The target was a nucleotidyltransferase from Weissella confusa.

Target sequence: MIYDVETLTDIIRPIADKYDVKKVVLFGSYAREEATEQSDVDLLYSREGSKVKGLFAREGFRLELEAALGKTVDIIPLEDLEVDYNRQYRGDIVEGIKSSEELLVG

Starting minibinder sequence: MSAKGRLVRELLERLVEEYLRRGGSEKVVRAVFFGGHEDDFARRRFMREVERIIRENPNASIDELVEKAMAPMIRFMDYHERKMKEAAQ

Predicted complex (target, then binder):
Amino acid sequence: MIYDVETLTDIIRPIADKYDVKKVVLFGSYAREEATEQSDVDLLYSREGSKVKGLFAREGFRLELEAALGKTVDIIPLEDLEVDYNRQYRGDIVEGIKSSEELLVG
Amino acid sequence: MSAKGRLVRELLERLVEEYLRRGGSEKVVRAVFFGGHEDDFARRRFMREVERIIRENPNASIDELVEKAMAPMIRFMDYHERKMKEAAQ
């Protein structure tokens, strides 16, 4: 199954609401419209003000998203993107985020 | 929650309990597991190990999974303890 943005939004929104996550941004192959059946769903999320604090909650959020989508899900806090950018992060993840994003929630 | 999600959650809870029983830092547990101070690279590495251990041992008891995952748990917690000491400088 390859999701479109509207379907991703409909599935993700109630889970984001459950965890008080105000913003979710799609990036990676789904945002570039290059996803395959085997592609991960790559998401940025706003950690500030959310219930997604600490490893218990973060893994709960990630695994709940995986169960709902039937896909491997990777999540990165938006707040961590600022730190990674300043660390001379290996550029393909950062450049992928900068060059192709799709706001889903928020 | 999925069956995988329930198992992962239970294993993590048991790892925290065992880490503390062995004299691990309650302050570091609070920061990493509840406070949002976990490092993203260290978390991804640790969780990859946890999920690999579950996958490779489909018939293991929770106690056996805990024993197998304690080494990566200790490395993960030691990393964060060092980070917390550096941040206090």

All structures and outcomes here were computational predictions, and none was tested by experiment.

## Leu12 to Pro

The first variant changed binder Leu12 to Pro. The leucine sat in the binder's first helix and rested against the target's Leu55 and Phe56. This variant was predicted to bind far worse than the starting design and was set aside.

The model could no longer place the binder with confidence. Proline lacks the amide hydrogen that a helix needs for its backbone hydrogen bonds, so it probably distorted the helix while also removing a hydrophobic contact.

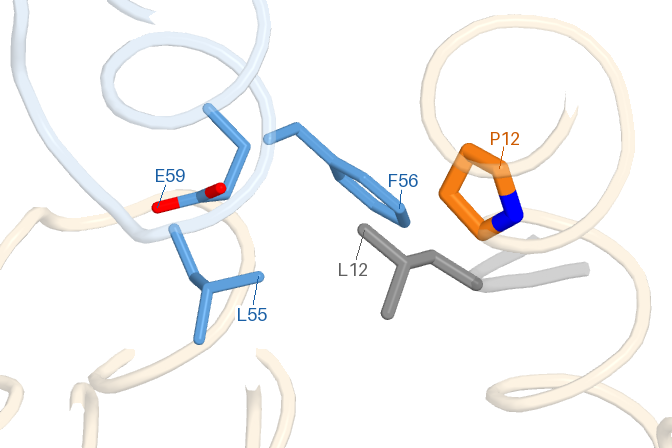
Leu12 to Pro, overlaid on the earlier design's pose near target Leu55, Phe56 and Glu59, with the old side chain gray, the new one orange and target residues blue. The close-ups each come from a single predicted structure, whose polar contacts are dashed; the text goes by what most predictions agree on, which may be fewer bonds.

## Asp39 to Trp

Binder Asp39, in the loop before the third helix, had no consistent contact with the target. Changing Asp39 to Trp seemed to diminish predicted affinity greatly, and the starting design stayed in place.

No reliable pose emerged, so contacts could not explain the loss. Aspartate often stabilizes turns and helix starts, and a bulky indole may have upset that local structure.

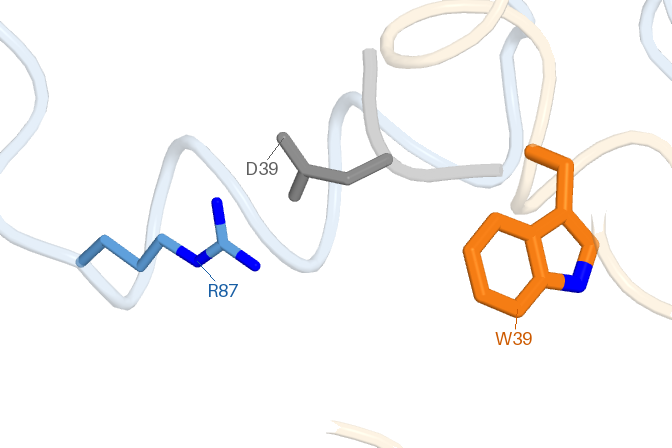
Asp39 to Trp, overlaid on the earlier design's pose, with target Arg87.

## Phe33 to Ile

In the second helix, binder Phe33 lay against the target's Leu55 and Phe56 and formed backbone-to-backbone hydrogen bonds with both. With Phe33 changed to Ile, predicted affinity sank below that of the starting design, and the substitution was dropped.

Isoleucine kept the same hydrogen bonds and packing partners, but binder Leu12 lost contact with target Leu55. The broad ring may have filled out this hydrophobic cluster in a way that a smaller, branched side chain could not.

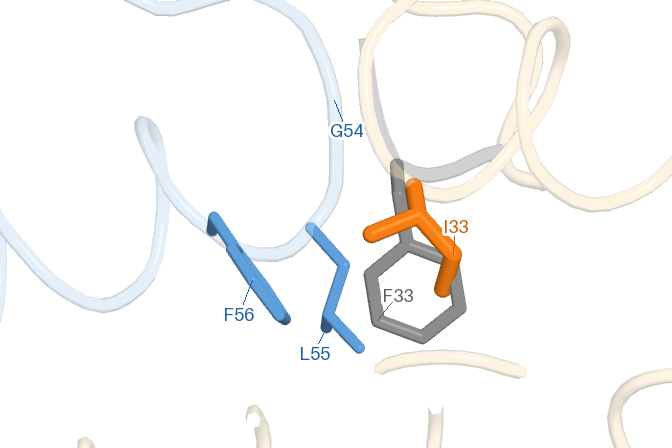
Phe33 to Ile, with target Gly54, Leu55 and Phe56.

## Met47 to Asp

This variant changed Met47 to Asp in the binder's third helix, where the methionine leaned on the target's Glu59. According to the model, the substitution probably lowered affinity sharply, and it was not kept.

The binder had no dependable pose afterward. Methionine can lie along the carbon portion of a glutamate side chain, whereas aspartate is short and negative. Lost packing and repulsion from target Glu59 were both plausible causes.

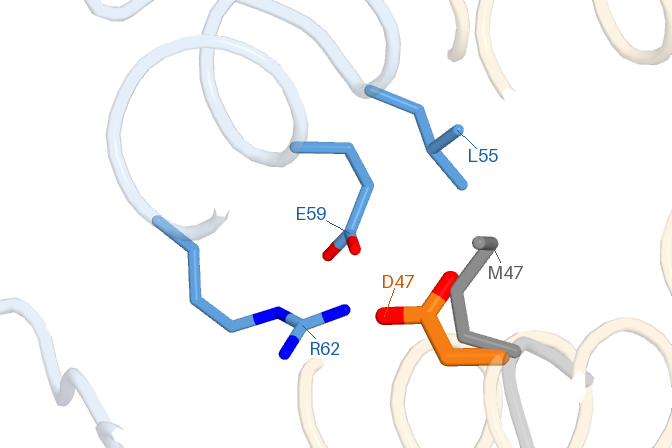
Met47 to Asp, overlaid on the earlier design's pose, with target Leu55, Glu59 and Arg62.

## Arg44 to Glu

Binder Arg44, also in the third helix, formed a salt bridge with the target's Asp74. The Arg44 to Glu variant was predicted to bind about as well as the starting design, which was retained.

The glutamate sat near the like charge of target Asp74 but found a salt bridge with target Arg90. Binder Met47 gained contact with target Leu55 while binder Leu12 lost it, and binder Arg43 parted from target Arg58 and Glu59. With partners of both signs within reach, one salt bridge may simply have stood in for another.

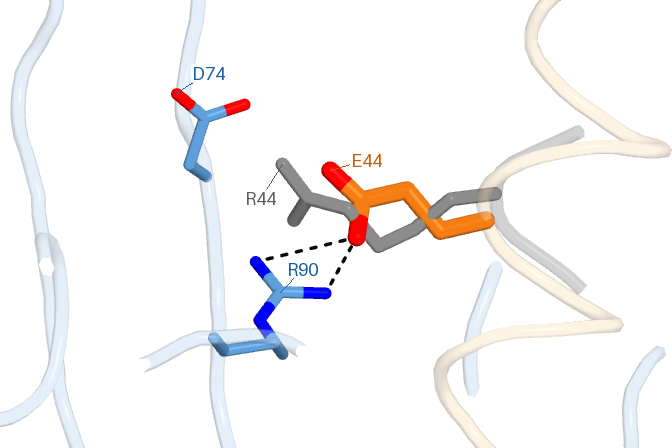
Arg44 to Glu, with target Asp74 and Arg90.

## Glu51 to Val

Farther along the third helix, binder Glu51 made a salt bridge with the target's Arg62, while lying close to the negative target Glu59. Changing Glu51 to Val appeared to reduce predicted affinity, so the glutamate stayed.

Valine made no lasting contact with the target. The salt bridge between binder Arg43 and target Glu59 also disappeared, and binder Arg44 came near the positive target Arg90. The pairing with Arg62 was probably worth more than the nearby repulsion cost.

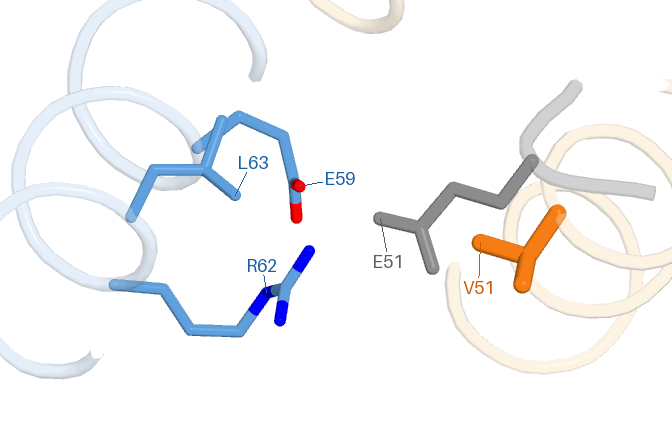
Glu51 to Val, with target Glu59, Arg62 and Leu63.

## Val8 to Pro

Binder Val8, in the first helix, touched the target's Leu63. When Val8 was changed to Pro, predicted affinity fell far below that of the starting design, and the variant was discarded.

The model found no convincing placement for the binder. As at position 12, proline probably disrupted a helix that presented several side chains to the target. The result therefore said little about how much the valine itself contributed.

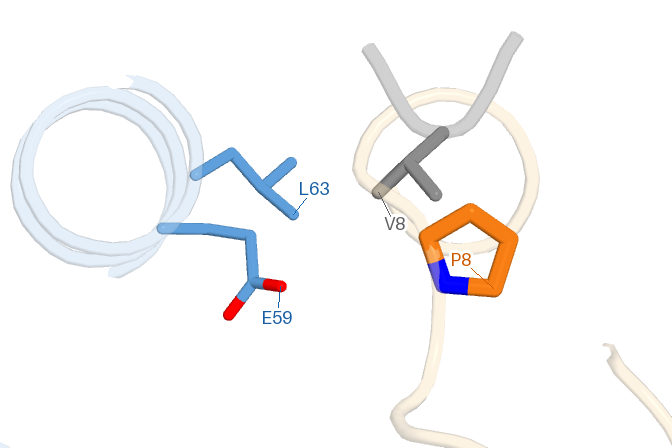
Val8 to Pro, with target Glu59 and Leu63.

## Glu51 to Arg

The next variant changed binder Glu51 to Arg, reversing the charge that paired with the target's Arg62 and lay near its Glu59. By the model's estimate, this lowered affinity, and the starting design remained the best design so far.

Arginine might in principle have paired with target Glu59, but it settled on no partner. Binder Val8 lost target Leu63, and binder Arg43 again lost its bridge to Glu59. Both replacements at position 51 had given up the bridge to Arg62, which suggested that an acid suited this site.

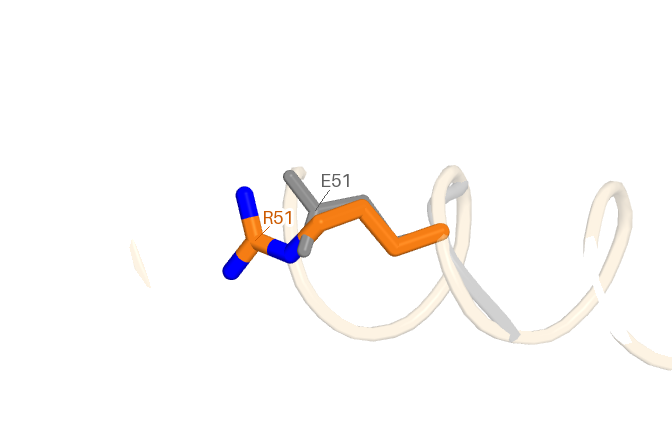
Glu51 to Arg, with the old binder overlaid on the new pose and no target residue near enough to draw.

## Gly35 to Thr

Binder Gly35, in the loop after the second helix, only grazed the target's Gly54. The Gly35 to Thr variant was expected to bind about equally well and was not carried forward.

Threonine brushed target Lys53 and Gly54 without engaging either firmly. The loop apparently had room for a small side chain but offered it little to do.

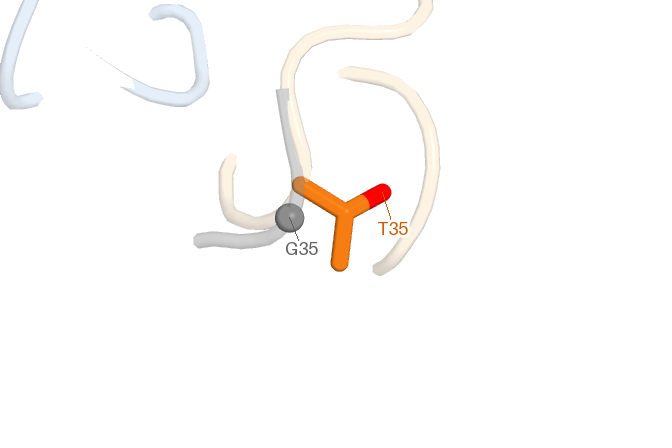
Gly35 to Thr, with no target residue near enough to draw.

## Gly5 to Ala

Near the start of the first helix, binder Gly5 made only faint contact with the target's Leu63. Changing Gly5 to Ala seemed to enhance predicted affinity, and this variant became the best design so far.

The added methyl group packed against target Leu63, turning a marginal contact into a real one. Alanine also favors helices much more than glycine does, so the substitution may have both filled a small gap and steadied the helix.

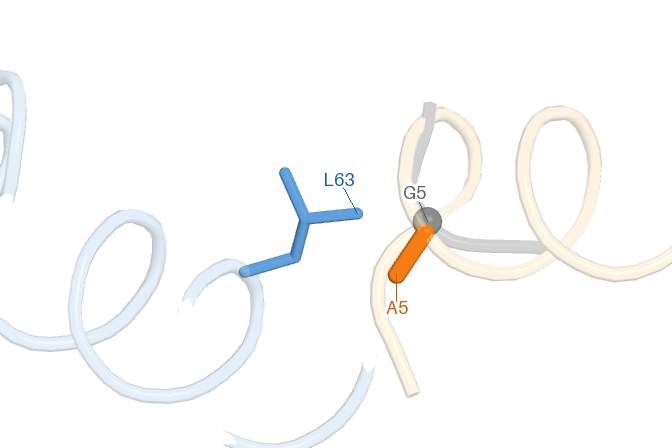
Gly5 to Ala, with target Leu63.

## Arg45 to Ile

Binder Arg45, in the third helix, had no regular partner on the target. With Arg45 changed to Ile in the Ala5 design, predicted affinity rose above that of the best design so far, and both substitutions were carried forward.

Isoleucine did not engage the target either, but nearby contacts shifted. Binder Glu38 traded its packing on target Gly54 and a salt bridge with target Arg58 for contact with target Arg47 and a hydrogen bond to the Gly54 backbone. Binder Asp40 reached target Pro77, and binder Arg43 no longer sat close to the like charge of Arg58. The benefit was probably indirect, perhaps arising from a change in how the helix and preceding loop sat.

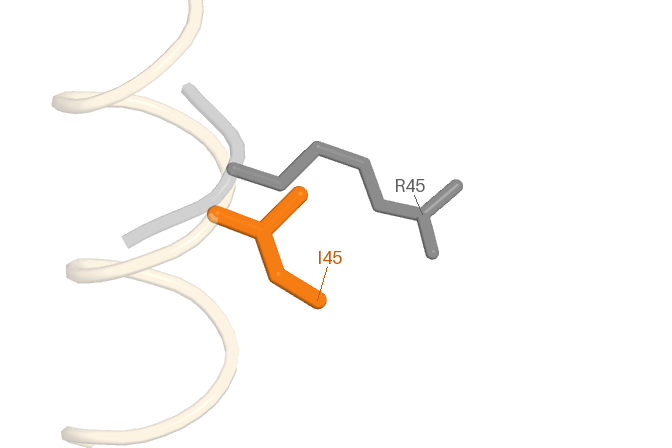
Arg45 to Ile, with no target residue near enough to draw.

## Phe46 to Leu

This variant changed Phe46 to Leu in the binder's third helix, where the ring pressed against the target's Leu55. In the model, the substitution lowered affinity by a large margin, and it was rejected.

Leucine scarcely reached target Leu55. Binder Glu38 reverted to its earlier contacts, binder Arg43 again approached the charge of target Arg58, and binder Lys4 lost contact with target Leu63. These scattered changes suggested that replacing a flat ring with a branched side chain had altered the binder's own packing.

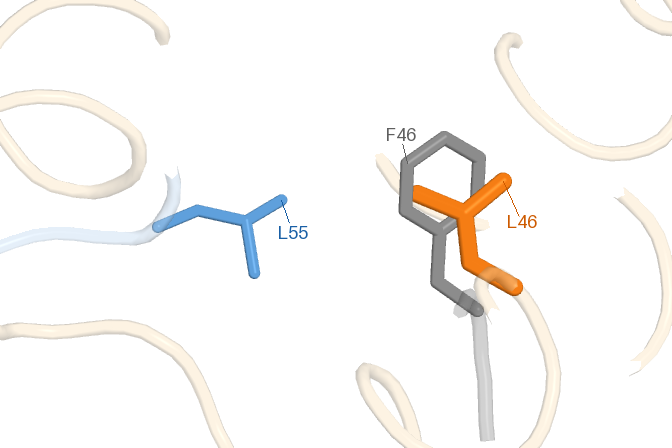
Phe46 to Leu, with target Leu55.

## Arg43 to Ile

In the best design so far, binder Arg43 extended from the third helix to lie against the target's Gly54, Leu55 and Arg58. The Arg43 to Ile variant was predicted to bind better and became the new best design so far.

Isoleucine kept the packing on target Leu55 and Arg58. Binder Glu38 now touched target Gly54 instead of target Arg47, binder Arg44 gained target Ile76, and binder Met47 lost Leu55. A compact hydrophobic side chain probably suited the leucine and the carbon stem of Arg58, without bringing another positive charge to that area.

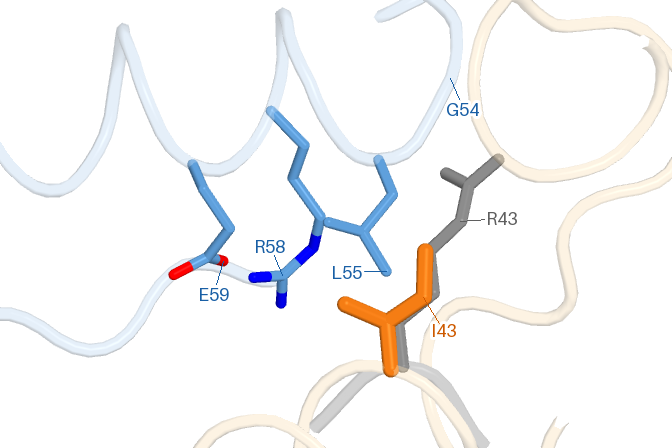
Arg43 to Ile, with target Gly54, Leu55, Arg58 and Glu59.

## Leu12 to Phe

Binder Leu12 still rested on the target's Leu55 and Phe56. Changing Leu12 to Phe appeared to diminish predicted affinity, so leucine was retained.

The ring kept both partners and also reached target Glu59, while binder Asp40 lost its packing against target Arg58. The extra bulk may have nudged the binder out of its preferred position. Touching more of the target did not by itself improve the prediction.

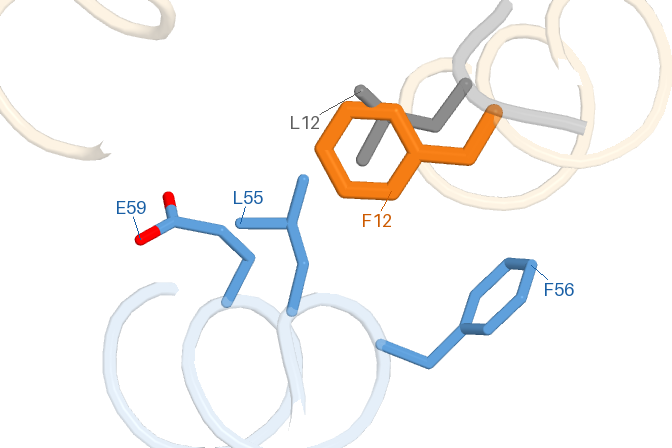
Leu12 to Phe, with target Leu55, Phe56 and Glu59.

## Ile43 to Phe

The newly installed binder Ile43 sat against the target's Leu55 and Arg58. When Ile43 was changed to Phe, predicted affinity dropped far below that of the best design so far, and isoleucine stayed.

Phenylalanine touched the same residues, and new contacts joined binder Glu38 to target Arg47 and binder Asp40 to target Asp80. In the first helix, however, binder Lys4 and Val8 both lost target Leu63, and Lys4 lost its salt bridge with target Glu66. The rigid ring may have tilted the binder and lifted that helix away, so shape seemed to matter here as well as hydrophobicity.

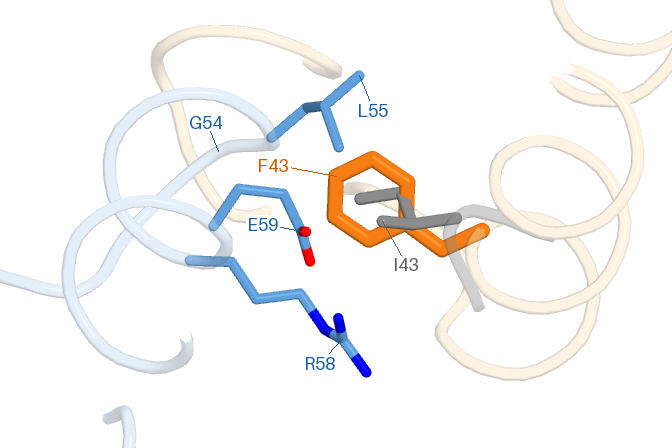
Ile43 to Phe, with target Gly54, Leu55, Arg58 and Glu59.

## Val16 to Tyr

Binder Val16, in the first helix, by now only skimmed the target's Phe56. According to the model, changing Val16 to Tyr probably did not alter affinity much, and the substitution was not adopted.

Tyrosine formed no persistent contact with the target. Binder Leu12 gained target Glu59 and binder Met47 gained target Leu55, while binder Asp40 lost its packing on target Arg58. The position probably lay at the rim of the interface, where a large ring could point away.

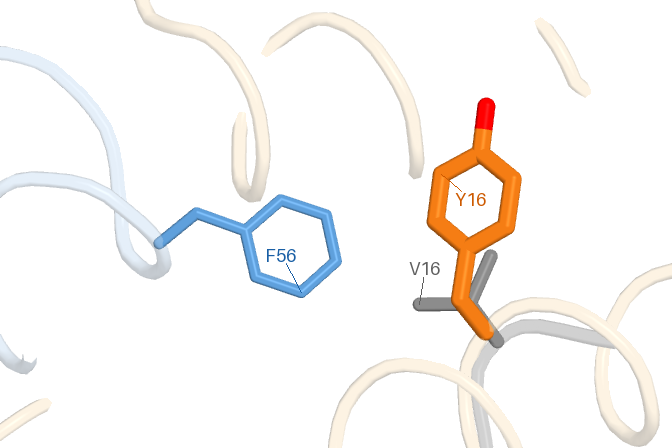
Val16 to Tyr, with target Phe56.

## Phe46 to His

This variant changed binder Phe46 to His, replacing the ring that leaned on the target's Leu55. It was predicted to bind about as well as the best design so far, which kept its place.

Histidine made only glancing contact with target Leu55, and binder Leu12 lost target Phe56. Leucine at position 46 had weakened the same Leu55 contact yet fared far worse, so that contact could not explain the difference. A flat aromatic ring may have been what mattered, although the two variants also differed at binder position 43.

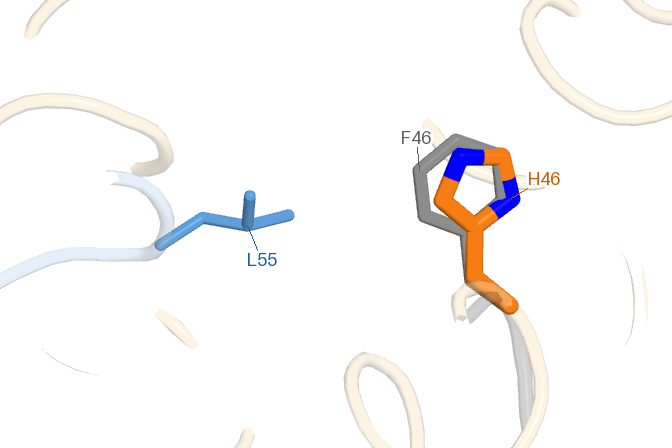
Phe46 to His, with target Leu55.

## Met47 to Asn

Binder Met47 still lay along the target's Glu59. Changing Met47 to Asn seemed to weaken predicted binding, and methionine was kept.

Asparagine maintained contact with target Glu59 and even added a hydrogen bond to it, so the contacts alone did not account for the decline. A hydrogen bond that competes with water often gains little, and asparagine favors helices less than methionine does. Together with the aspartate variant, this suggested a preference for a long, nonpolar side chain.

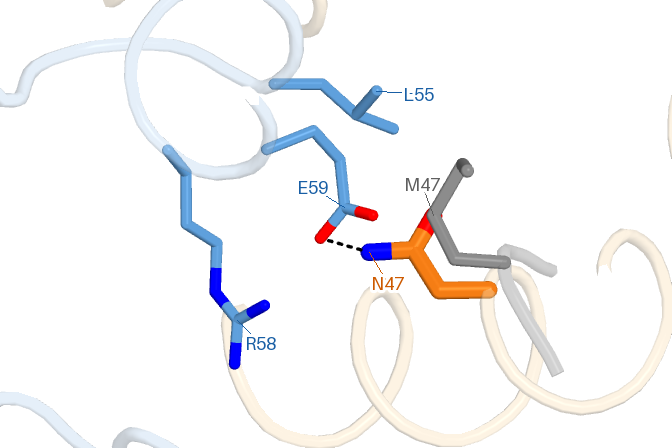
Met47 to Asn, with target Leu55, Arg58 and Glu59.

## Ala71 to Gly

Binder Ala71, in the fourth helix, had no sustained contact with the target. With Ala71 changed to Gly, predicted affinity stayed roughly level with the best design so far, and the substitution was left out.

Glycine also stayed clear of the target. Any cost in helix stability was apparently too small to affect the modelled interface.

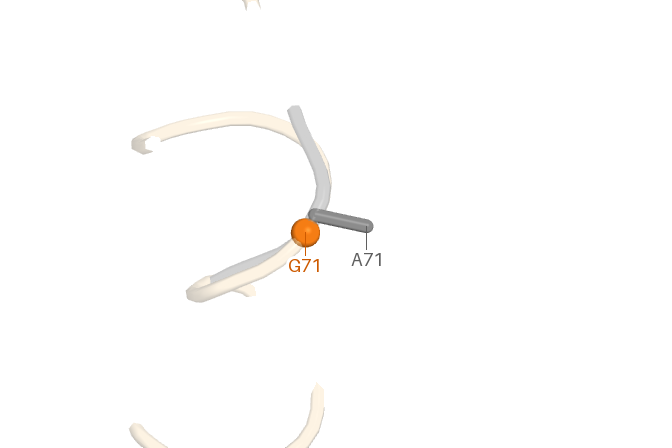
Ala71 to Gly, with no target residue near enough to draw.

## The final design

The best design overall carried Gly5 to Ala, Arg45 to Ile and Arg43 to Ile. It was predicted to bind far better than the starting design, and its interface was modelled with confidence.

Final sequence: MSAKARLVRELLERLVEEYLRRGGSEKVVRAVFFGGHEDDFAIRIFMREVERIIRENPNASIDELVEKAMAPMIRFMDYHERKMKEAAQ

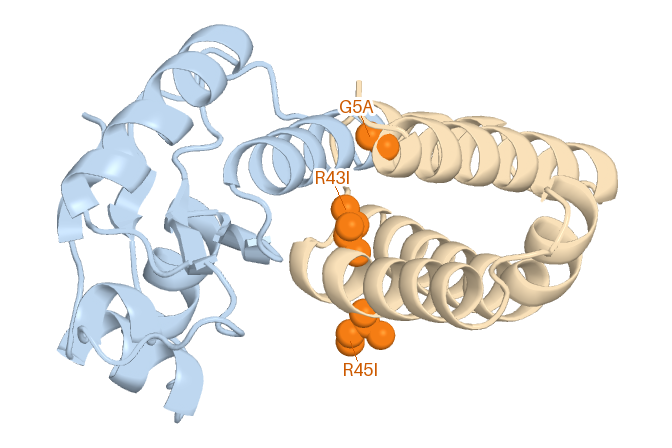
The final complex, with the target pale blue, the binder pale orange and the side chains that differ from the start shown as orange spheres.

## What the predictions favored

The predictions favored a hydrophobic cluster around the target's Leu55 and Phe56. Binder Leu12 and Phe33 touched both, Ile43, Phe46 and Phe76 covered Leu55, and Arg9, Glu13 and Phe34 lay against Phe56. The backbones of binder Val32 and Phe33 added hydrogen bonds to this patch. Among the side chains tried, the preferences were leucine at binder position 12, phenylalanine at 33, isoleucine at 43 and an aromatic ring at 46.

A second patch, target Leu63, favored an unbroken first helix presenting binder Lys4, Ala5 and Val8, with Lys4 also bridging to target Glu66. On the third helix, the predictions preferred methionine at 47 against target Glu59 and an acid at 51 facing target Arg62. Binder Asp40 paired with target Arg58, though it was never varied. Binder position 44 accepted either charge, and isoleucine at 45 helped without a direct contact.

The substitutions to avoid were proline in the first helix, phenylalanine at binder positions 12 or 43, branched aliphatic side chains in place of the rings at 33 or 46, short polar residues at 47, loss of the acid at 51 and tryptophan at loop position 39. Throughout, the predictions favored side chains that fitted their site without disturbing the rest of the interface.